# Substitutions in a minibinder against a carrier domain-containing protein

Our target was a carrier domain-containing protein from Actinomycetes.

Target sequence: MLRKSEKGVAMNRAELAGAVRTQVALVVGVDEEEIEEGTDLREKYDIDSLELMEIGTRLEKVLGYRFQVEDFMHVRSVGDTIDLLQEQA

Starting binder sequence: SPRERERRKRALRHLFNIAKLKIRRAGAPDLIAAGFQALFELLRNNTTDELYPILARLEAENGVPPDEDDQ

Backbone model:
Amino acid sequence: MLRKSEKGVAMNRAELAGAVRTQVALVVGVDEEEIEEGTDLREKYDIDSLELMEIGTRLEKVLGYRFQVEDFMHVRSVGDTIDLLQEQA
Amino acid sequence: SPRERERRKRALRHLFNIAKLKIRRAGAPDLIAAGFQALFELLRNNTTDELYPILARLEAENGVPPDEDDQ
């Protein structure tokens, strides 16, 4: 079953930030509140490209959109992820 | 938990290595890029929780996958 916002418009930045933080927190095992938008996820949480793929697929499922793998591989922060998602919307 | 995260990280590496082997046997020209795409599609169709017990068993039978740079 598809679950999607019926707004018909892309989520705003605050909503995207919440979704991204939630998925990162689930994968890393920390509280969302600890995650800053500018923090380099690979350096602080030792996230590698494989975990980033997991985060990406989780975001696709939550948001109902598809990403280009190559674009997502270059993401380093929550802010970068939000910017990428806004380009998709 | 940290232990669950480490188990998932190892499972993801194992999936990636399996995906690369399948692509190599099929003769794909860009093994690393195709390997990431194949992993992404596998994760789209399954959750790590569904795959984790199977991969943990494979790891026990075949050893821990090496920590390597993808080239």
């Amino acid at each position: 079953m598809l679950r999607k916002s019926e707004k018909g418009v892309a989520m705003n930045r605050a909503e995207l930030a919440g979704a991204v933080r939630t998925q990162v927190a689930l994968v890393v095992g920390v509280d969302e509140e600890e995650i800053e938008e500018g923090t380099d996820l690979r350096e602080k949480y030792d996230i590698d490209s494989l975990e980033l793929m997991e985060i990406g697929t989780r975001l696709e499922k939550v948001l109902g959109y598809r990403f280009q793998v190559e674009d997502f591989m270059h993401v380093r922060s929550v802010g970068d992820t939000i910017d990428l998602l806004q380009e998709q919307a | 938990s940290p232990r669950e995260r480490e188990r998932r990280k190892r499972a993801l590496r194992h999936l990636f290595n399996i995906a690369k082997l399948k692509i190599r046997r099929a003769g794909a020209p860009d093994l690393i890029a195709a390997g990431f795409q194949a992993l992404f599609e596998l994760l789209r169709n399954n959750t790590t929780d569904e795959l984790y017990p199977i991969l943990a068993r494979l790891e026990a039978e075949n050893g821990v996958p090496p920590d390597e740079d993808d080239q």

None of these binders was made or assayed, so every structure and every effect on binding is a prediction.

## 1. p.Arg5Phe and p.Arg44Trp

Let's begin with p.Arg5Phe and p.Arg44Trp, which together scored below the starting design, our first baseline. On binder helix 1, Arg5 had formed a salt bridge with target Glu51 and hydrogen bonds to the target backbone at Tyr45 and Asp46. On helix 2, Arg44 had similarly engaged target Glu60 and the backbone of Phe67.

The variant could not be placed reliably on the target. Aromatic rings cannot replace those charge pairs, which may explain the predicted loss.

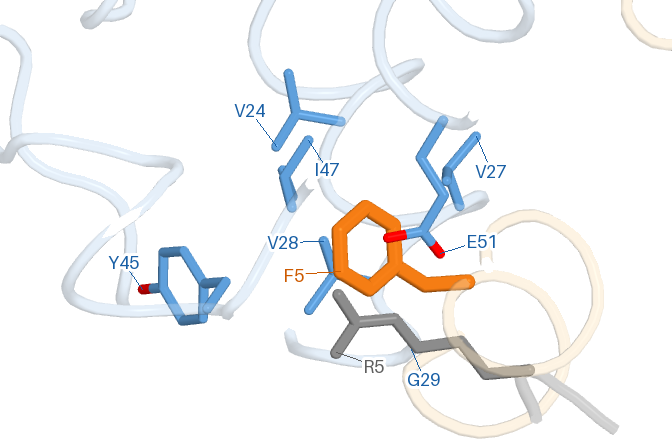
Binder p.Arg5Phe overlaid on the baseline pose, with the old side chain gray, the new one orange, and target residues including Val28, Tyr45 and Glu51 blue. Only one of the repeated predictions is pictured each time, with dashes for its possible hydrogen bonds; the description keeps to bonds found in a majority of the models.

## 2. p.Leu12Arg and p.Arg13Leu

With p.Leu12Arg and p.Arg13Leu, predicted binding was reduced. Binder Leu12 had rested against target Leu50, Glu51 and Glu54, while its helix 1 neighbor Arg13 paired with target Asp48 and touched Leu50. No dependable pose emerged, but the swap plausibly put both the hydrocarbon and the charge beside less suitable partners.

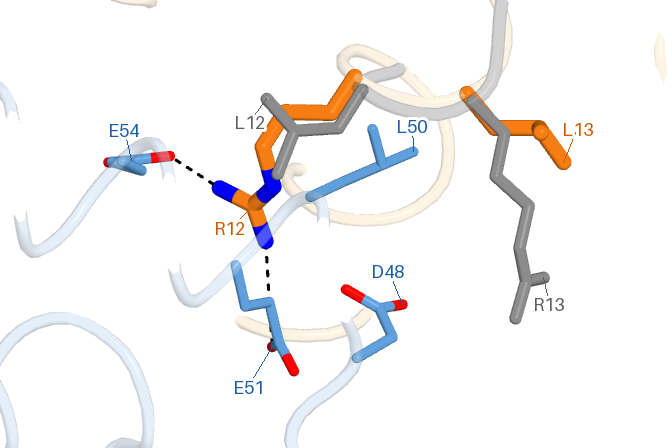
Binder p.Leu12Arg and p.Arg13Leu with target Asp48, Leu50, Glu51 and Glu54.

## 3. p.Phe36Tyr

The single substitution p.Phe36Tyr gave a large predicted gain and became the baseline. On binder helix 2, Phe36 had contacted target Ser49, Leu50 and Met73; the tyrosine lay against Leu50, Met53 and Met73. A turn away, binder Phe40 gave up target Glu60 and reached Phe72.

Tyrosine keeps the ring and adds a hydroxyl, yet no new hydrogen bond to the target appeared. The benefit may have come from seating both rings better among the target's hydrophobic side chains.

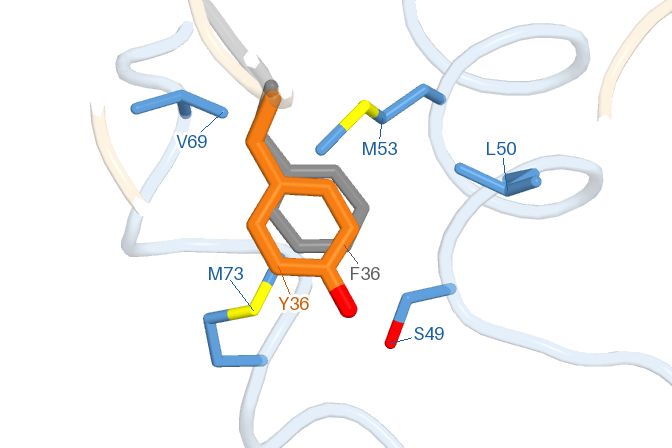
Binder p.Phe36Tyr with target Ser49, Leu50, Met53, Val69 and Met73.

## 4. p.Arg8Val and p.Arg13Met

Combining p.Arg8Val with p.Arg13Met produced a large predicted loss. In the new baseline, Arg8 on binder helix 1 had bonded to the backbone of target Val27 and paired with Glu54, despite the target's positive Arg58 nearby. Binder Arg13 only grazed target Leu50.

The variant's position was uncertain. We might suspect the loss of Arg8, given its richer contacts, but the substitutions were not tried separately.

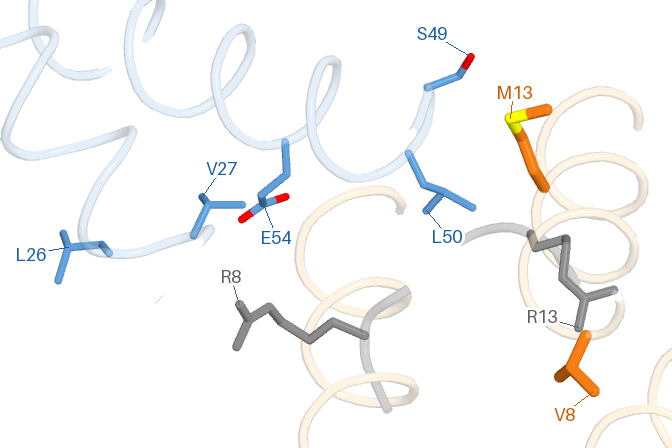
Binder p.Arg8Val and p.Arg13Met with target Val27, Ser49, Leu50 and Glu54.

## 5. p.Lys9Val

On its own, p.Lys9Val was predicted to be strongly deleterious. From binder helix 1, Lys9 had engaged target Asp46 through both a salt bridge and a backbone hydrogen bond, and had leaned on Glu51. The valine variant yielded no trustworthy placement. Valine is short, uncharged and less comfortable in a helix, so it probably lacked what this acidic patch required.

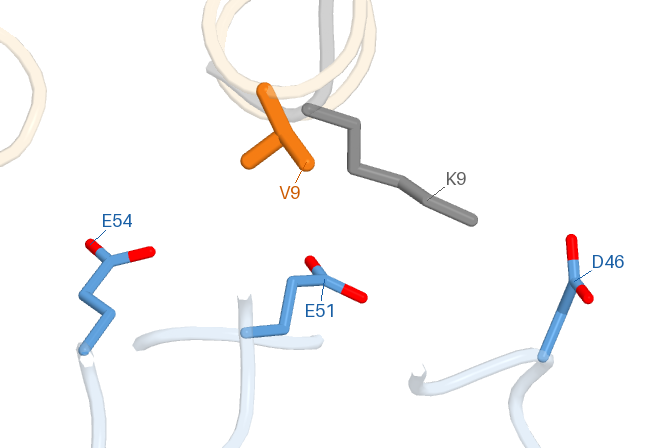
Binder p.Lys9Val superimposed on the baseline pose, with target Asp46, Glu51 and Glu54.

## 6. p.Leu12Gln and p.Arg13Leu

The variant carrying p.Leu12Gln and p.Arg13Leu was predicted to bind far worse. Binder Leu12 had covered target Leu50 and Glu51, whereas binder Arg13 merely brushed that leucine. There was no reliable new pose to inspect. A polar amide may have been a poor cover for the target's leucine, although removing the neighboring charge could also have mattered.

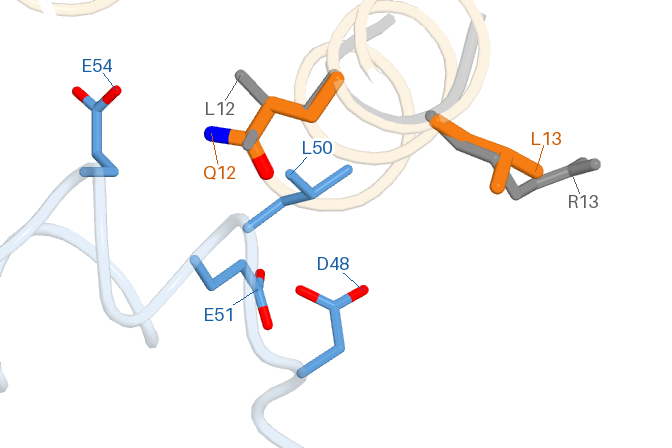
Binder p.Leu12Gln and p.Arg13Leu with target Asp48, Leu50, Glu51 and Glu54.

## 7. p.Leu12Arg

Now take p.Leu12Arg alone: it scored far below the baseline. Binder Leu12 had sat against target Leu50 and Glu51, and with arginine there the complex was no longer well defined.

You might have expected a positive charge to suit so acidic a neighborhood. This result suggested that position 12 depended on compact hydrophobic packing, which nearby acids could not make up for.

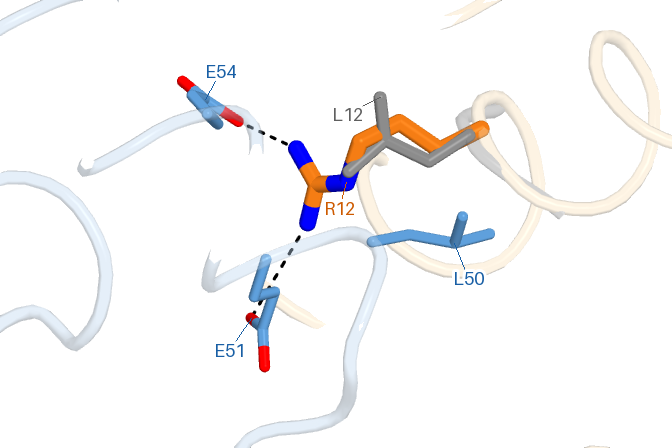
Binder p.Leu12Arg with target Leu50, Glu51 and Glu54.

## 8. p.Leu43Asn

Predicted binding was sharply reduced by p.Leu43Asn. On binder helix 2, Leu43 had nestled against target Met53 and Thr57, while its backbone hydrogen-bonded to Lys61. The variant had no convincing docked arrangement. Since asparagine offers the same backbone groups, the likelier problem was its shorter, polar side chain facing a largely nonpolar surface.

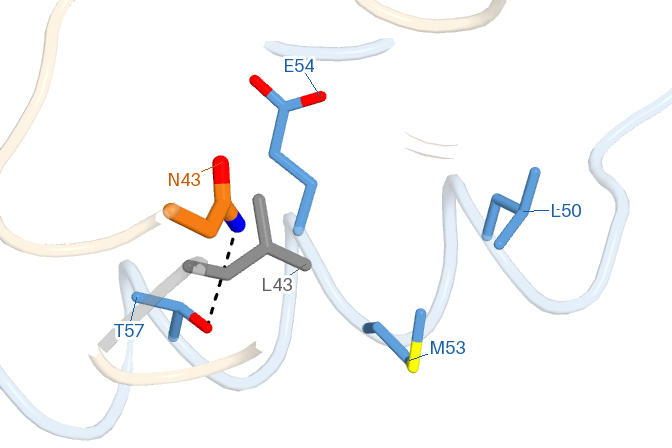
Binder p.Leu43Asn with target Leu50, Met53, Glu54 and Thr57.

## 9. p.Leu39Val and p.Arg44Ile

Together, p.Leu39Val and p.Arg44Ile on helix 2 brought a large predicted loss. Binder Leu39 had touched target Leu50, but the valine found no lasting partner. Binder Ile44 lay against target Arg58 and Lys61, giving up the arginine's links to Glu60 and the Phe67 backbone.

The whole pose moved. Binder Lys9 switched its salt bridge from target Asp46 to Asp48, binder Glu41 paired with target Lys61, and binder Tyr36 left target Leu50. Perhaps Arg44 had helped hold the helices in register.

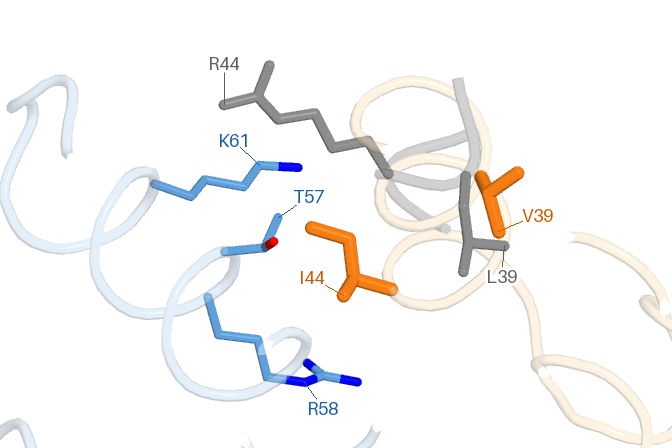
Binder p.Leu39Val and p.Arg44Ile, with the baseline laid onto the new pose, beside target Thr57, Arg58 and Lys61.

## 10. p.Arg8Asn and p.Leu39Gly

The pairing of p.Arg8Asn and p.Leu39Gly was predicted to be highly deleterious. Binder Arg8 had reached target Glu54 and the Val27 backbone, and binder Leu39 had met target Leu50. Where the variant would sit remained unclear. Asparagine lacks arginine's charge and reach, while glycine removes packing and tends to loosen a helix, so either could have contributed.

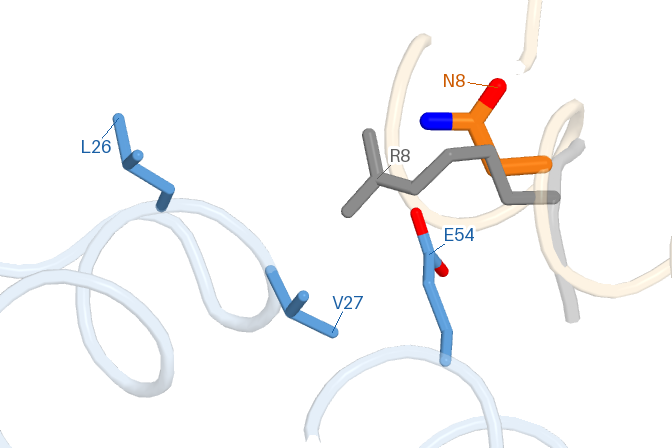
Binder p.Arg8Asn with target Leu26, Val27 and Glu54.

## 11. p.Leu39Val and p.Asp69Glu

With p.Leu39Val and p.Asp69Glu, predicted binding improved, and both were carried forward. Binder Val39 kept the leucine's contact with target Leu50 and added Met53. Binder Leu43 picked up target Glu54, while binder Leu12 lost target Glu51. Binder position 69, in a loop, had no persistent target contact with either side chain.

Adjusted packing around the valine was a plausible cause, though we cannot exclude the loop substitution. The result also pointed toward p.Arg44Ile as the main difficulty in variant 9.

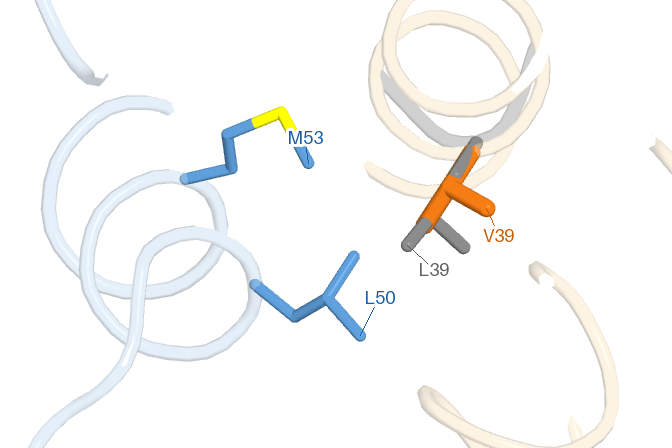
Binder p.Leu39Val with target Leu50 and Met53.

## 12. p.Phe16Val and p.Phe40Met

A variant with p.Phe16Val and p.Phe40Met scored below this new baseline. On binder helix 1, position 16 touched target Leu50 before and after. Binder Phe40 had spanned target Met53, Thr57, Phe67, Val69 and Phe72; methionine lost Thr57 and Phe67 while adding Gln68. Binder Val39 also slipped off target Leu50.

Both replacements were hydrophobic, so the size or shape of one or both rings seemed to matter too.

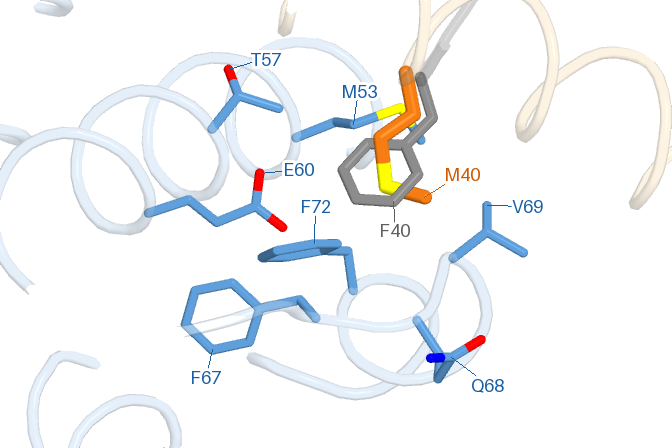
Binder p.Phe40Met with target Met53, Thr57, Phe67, Gln68, Val69 and Phe72.

## 13. p.Arg5Trp and p.Phe40Val

After p.Arg5Trp and p.Phe40Val, the design was predicted to bind much worse. Binder Trp5 lay against target Val27, Glu51 and Glu54 and bonded to the Val27 backbone, but the arginine's Glu51 salt bridge and Tyr45 backbone bond were gone. Binder Arg8 lost its own bond to target Val27, and binder Lys9 let go of target Asp46.

Meanwhile, binder Val40 retained target Met53, Val69 and Phe72 without reaching Thr57 or Phe67. Disrupted polar contacts and thinner packing may both have cost something.

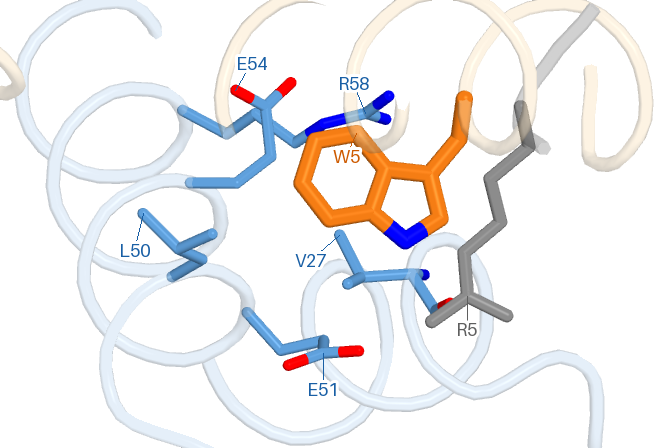
Binder p.Arg5Trp, with the baseline laid onto the new pose, beside target Val27, Glu51 and Glu54.

## 14. p.Lys22Met and p.Ile23Ala

The substitutions p.Lys22Met and p.Ile23Ala were jointly predicted to be beneficial, and both entered the baseline. Neither position on binder helix 1 touched the target consistently, before or after. Elsewhere, binder Val39 lost its contact with target Met53. The contacts did not explain this gain.

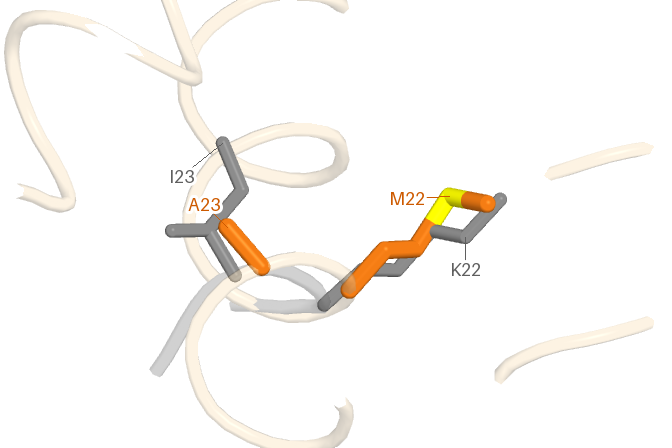
Binder p.Lys22Met and p.Ile23Ala, with no target residue near enough to be shown.

## 15. p.Arg13Met and p.Phe40Gly

A large predicted loss followed p.Arg13Met and p.Phe40Gly. In this baseline, binder Arg13 had a salt bridge to target Asp48, and binder Phe40 fitted among target Met53, Thr57, Phe67, Gln68, Val69 and Phe72. No clear binding mode was obtained for the variant. Glycine presumably left that site empty, while methionine could not supply the charge pair.

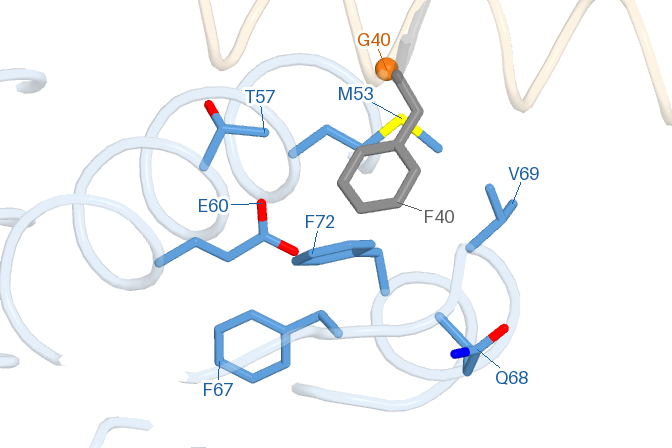
Binder p.Phe40Gly overlaid on the baseline pose, with target Met53, Thr57, Phe67, Val69 and Phe72.

## 16. p.Thr48Met

Predicted binding was essentially unchanged by p.Thr48Met, and the baseline kept its threonine. On binder helix 3, Thr48 had hydrogen-bonded to target Glu54, which methionine only skimmed. That bond apparently contributed little, perhaps because binder Arg8 also partnered the same glutamate.

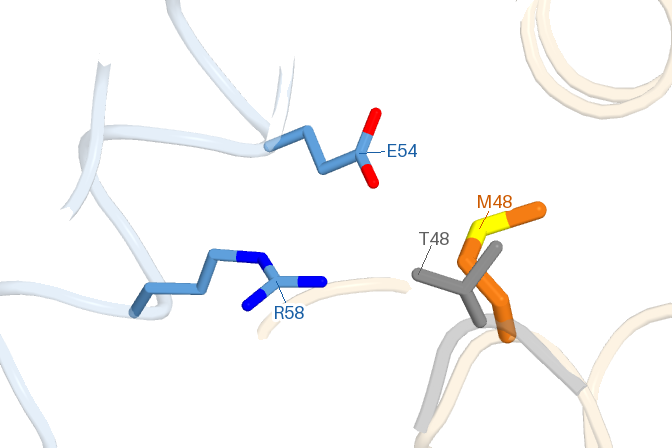
Binder p.Thr48Met with target Glu54 and Arg58.

## 17. p.Phe40Ile and p.Arg44Leu

The combination of p.Phe40Ile and p.Arg44Leu scored far below the baseline. Binder Phe40 had filled the site around target Met53 and Phe72, with binder Arg44 holding target Glu60 and the Phe67 backbone. The new side chains could not be located against the target with any certainty. Being hydrophobic was probably insufficient, since isoleucine lacks a broad ring and leucine's side chain offers neither charge nor hydrogen bonding.

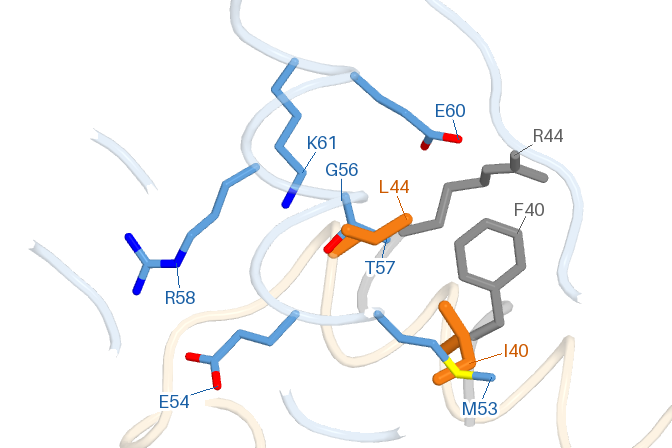
Binder p.Phe40Ile and p.Arg44Leu superimposed on the baseline pose, with target Met53, Thr57, Glu60 and Lys61.

## 18. p.Leu43Met and p.Arg44Asp

With p.Leu43Met and p.Arg44Asp, predicted binding was greatly reduced. Binder Leu43 had rested on target Met53, Glu54 and Thr57, and binder Arg44 had paired with target Glu60 despite the nearby Arg66. The variant's pose was unresolved. Aspartate might have repelled that glutamate, and the more flexible methionine might have packed less snugly, but their effects could not be separated.

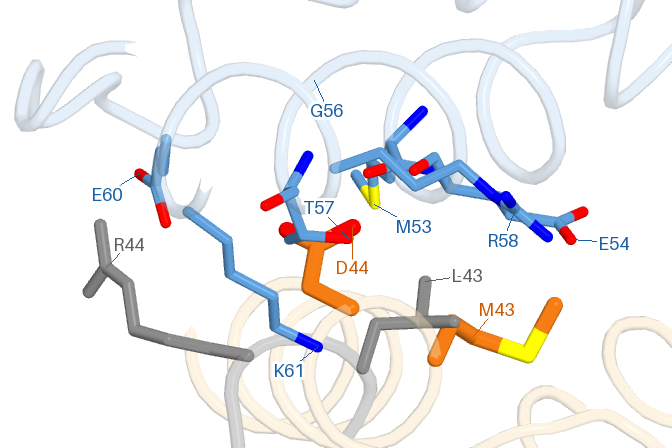
Binder p.Leu43Met and p.Arg44Asp overlaid on the baseline pose, with target Met53, Glu54, Thr57 and Glu60.

## What the predictions favored

The best design was variant 14, which carried p.Lys22Met, p.Ile23Ala, p.Phe36Tyr, p.Leu39Val and p.Asp69Glu. It was predicted to bind far better than the start, and its interface was modelled with confidence.

Final binder sequence: SPRERERRKRALRHLFNIAKLMARRAGAPDLIAAGYQAVFELLRNNTTDELYPILARLEAENGVPPDEEDQ

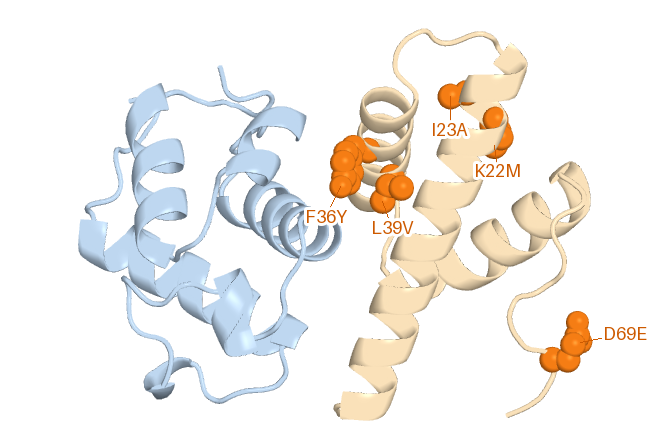
The whole final complex, with the target pale blue, the binder pale orange, and side chains that differ from the start as orange spheres.

So what did this target want from a binder? First, the predictions favored well-fitted hydrophobic side chains over target Leu50, Met53 and their neighbors. On the binder, single substitutions supported tyrosine over phenylalanine at 36, and leucine over the charged or polar alternatives tried at 12 and 43. Phenylalanine at 16 and 40 and valine at 39 also looked favorable, though only from paired substitutions.

Second, they favored long, positive side chains around that patch: binder Arg5, Arg8, Lys9, Arg13 and Arg44, facing target Glu51, Glu54, Asp46, Asp48 and Glu60, respectively. Most also hydrogen-bonded to the target backbone, though only Lys9 was changed in isolation.

Binder position 48 appeared more forgiving. What the predictions argued against was putting polar side chains into the hydrophobic center, shrinking the ring at binder position 40, and removing or reversing the positive charges around the rim.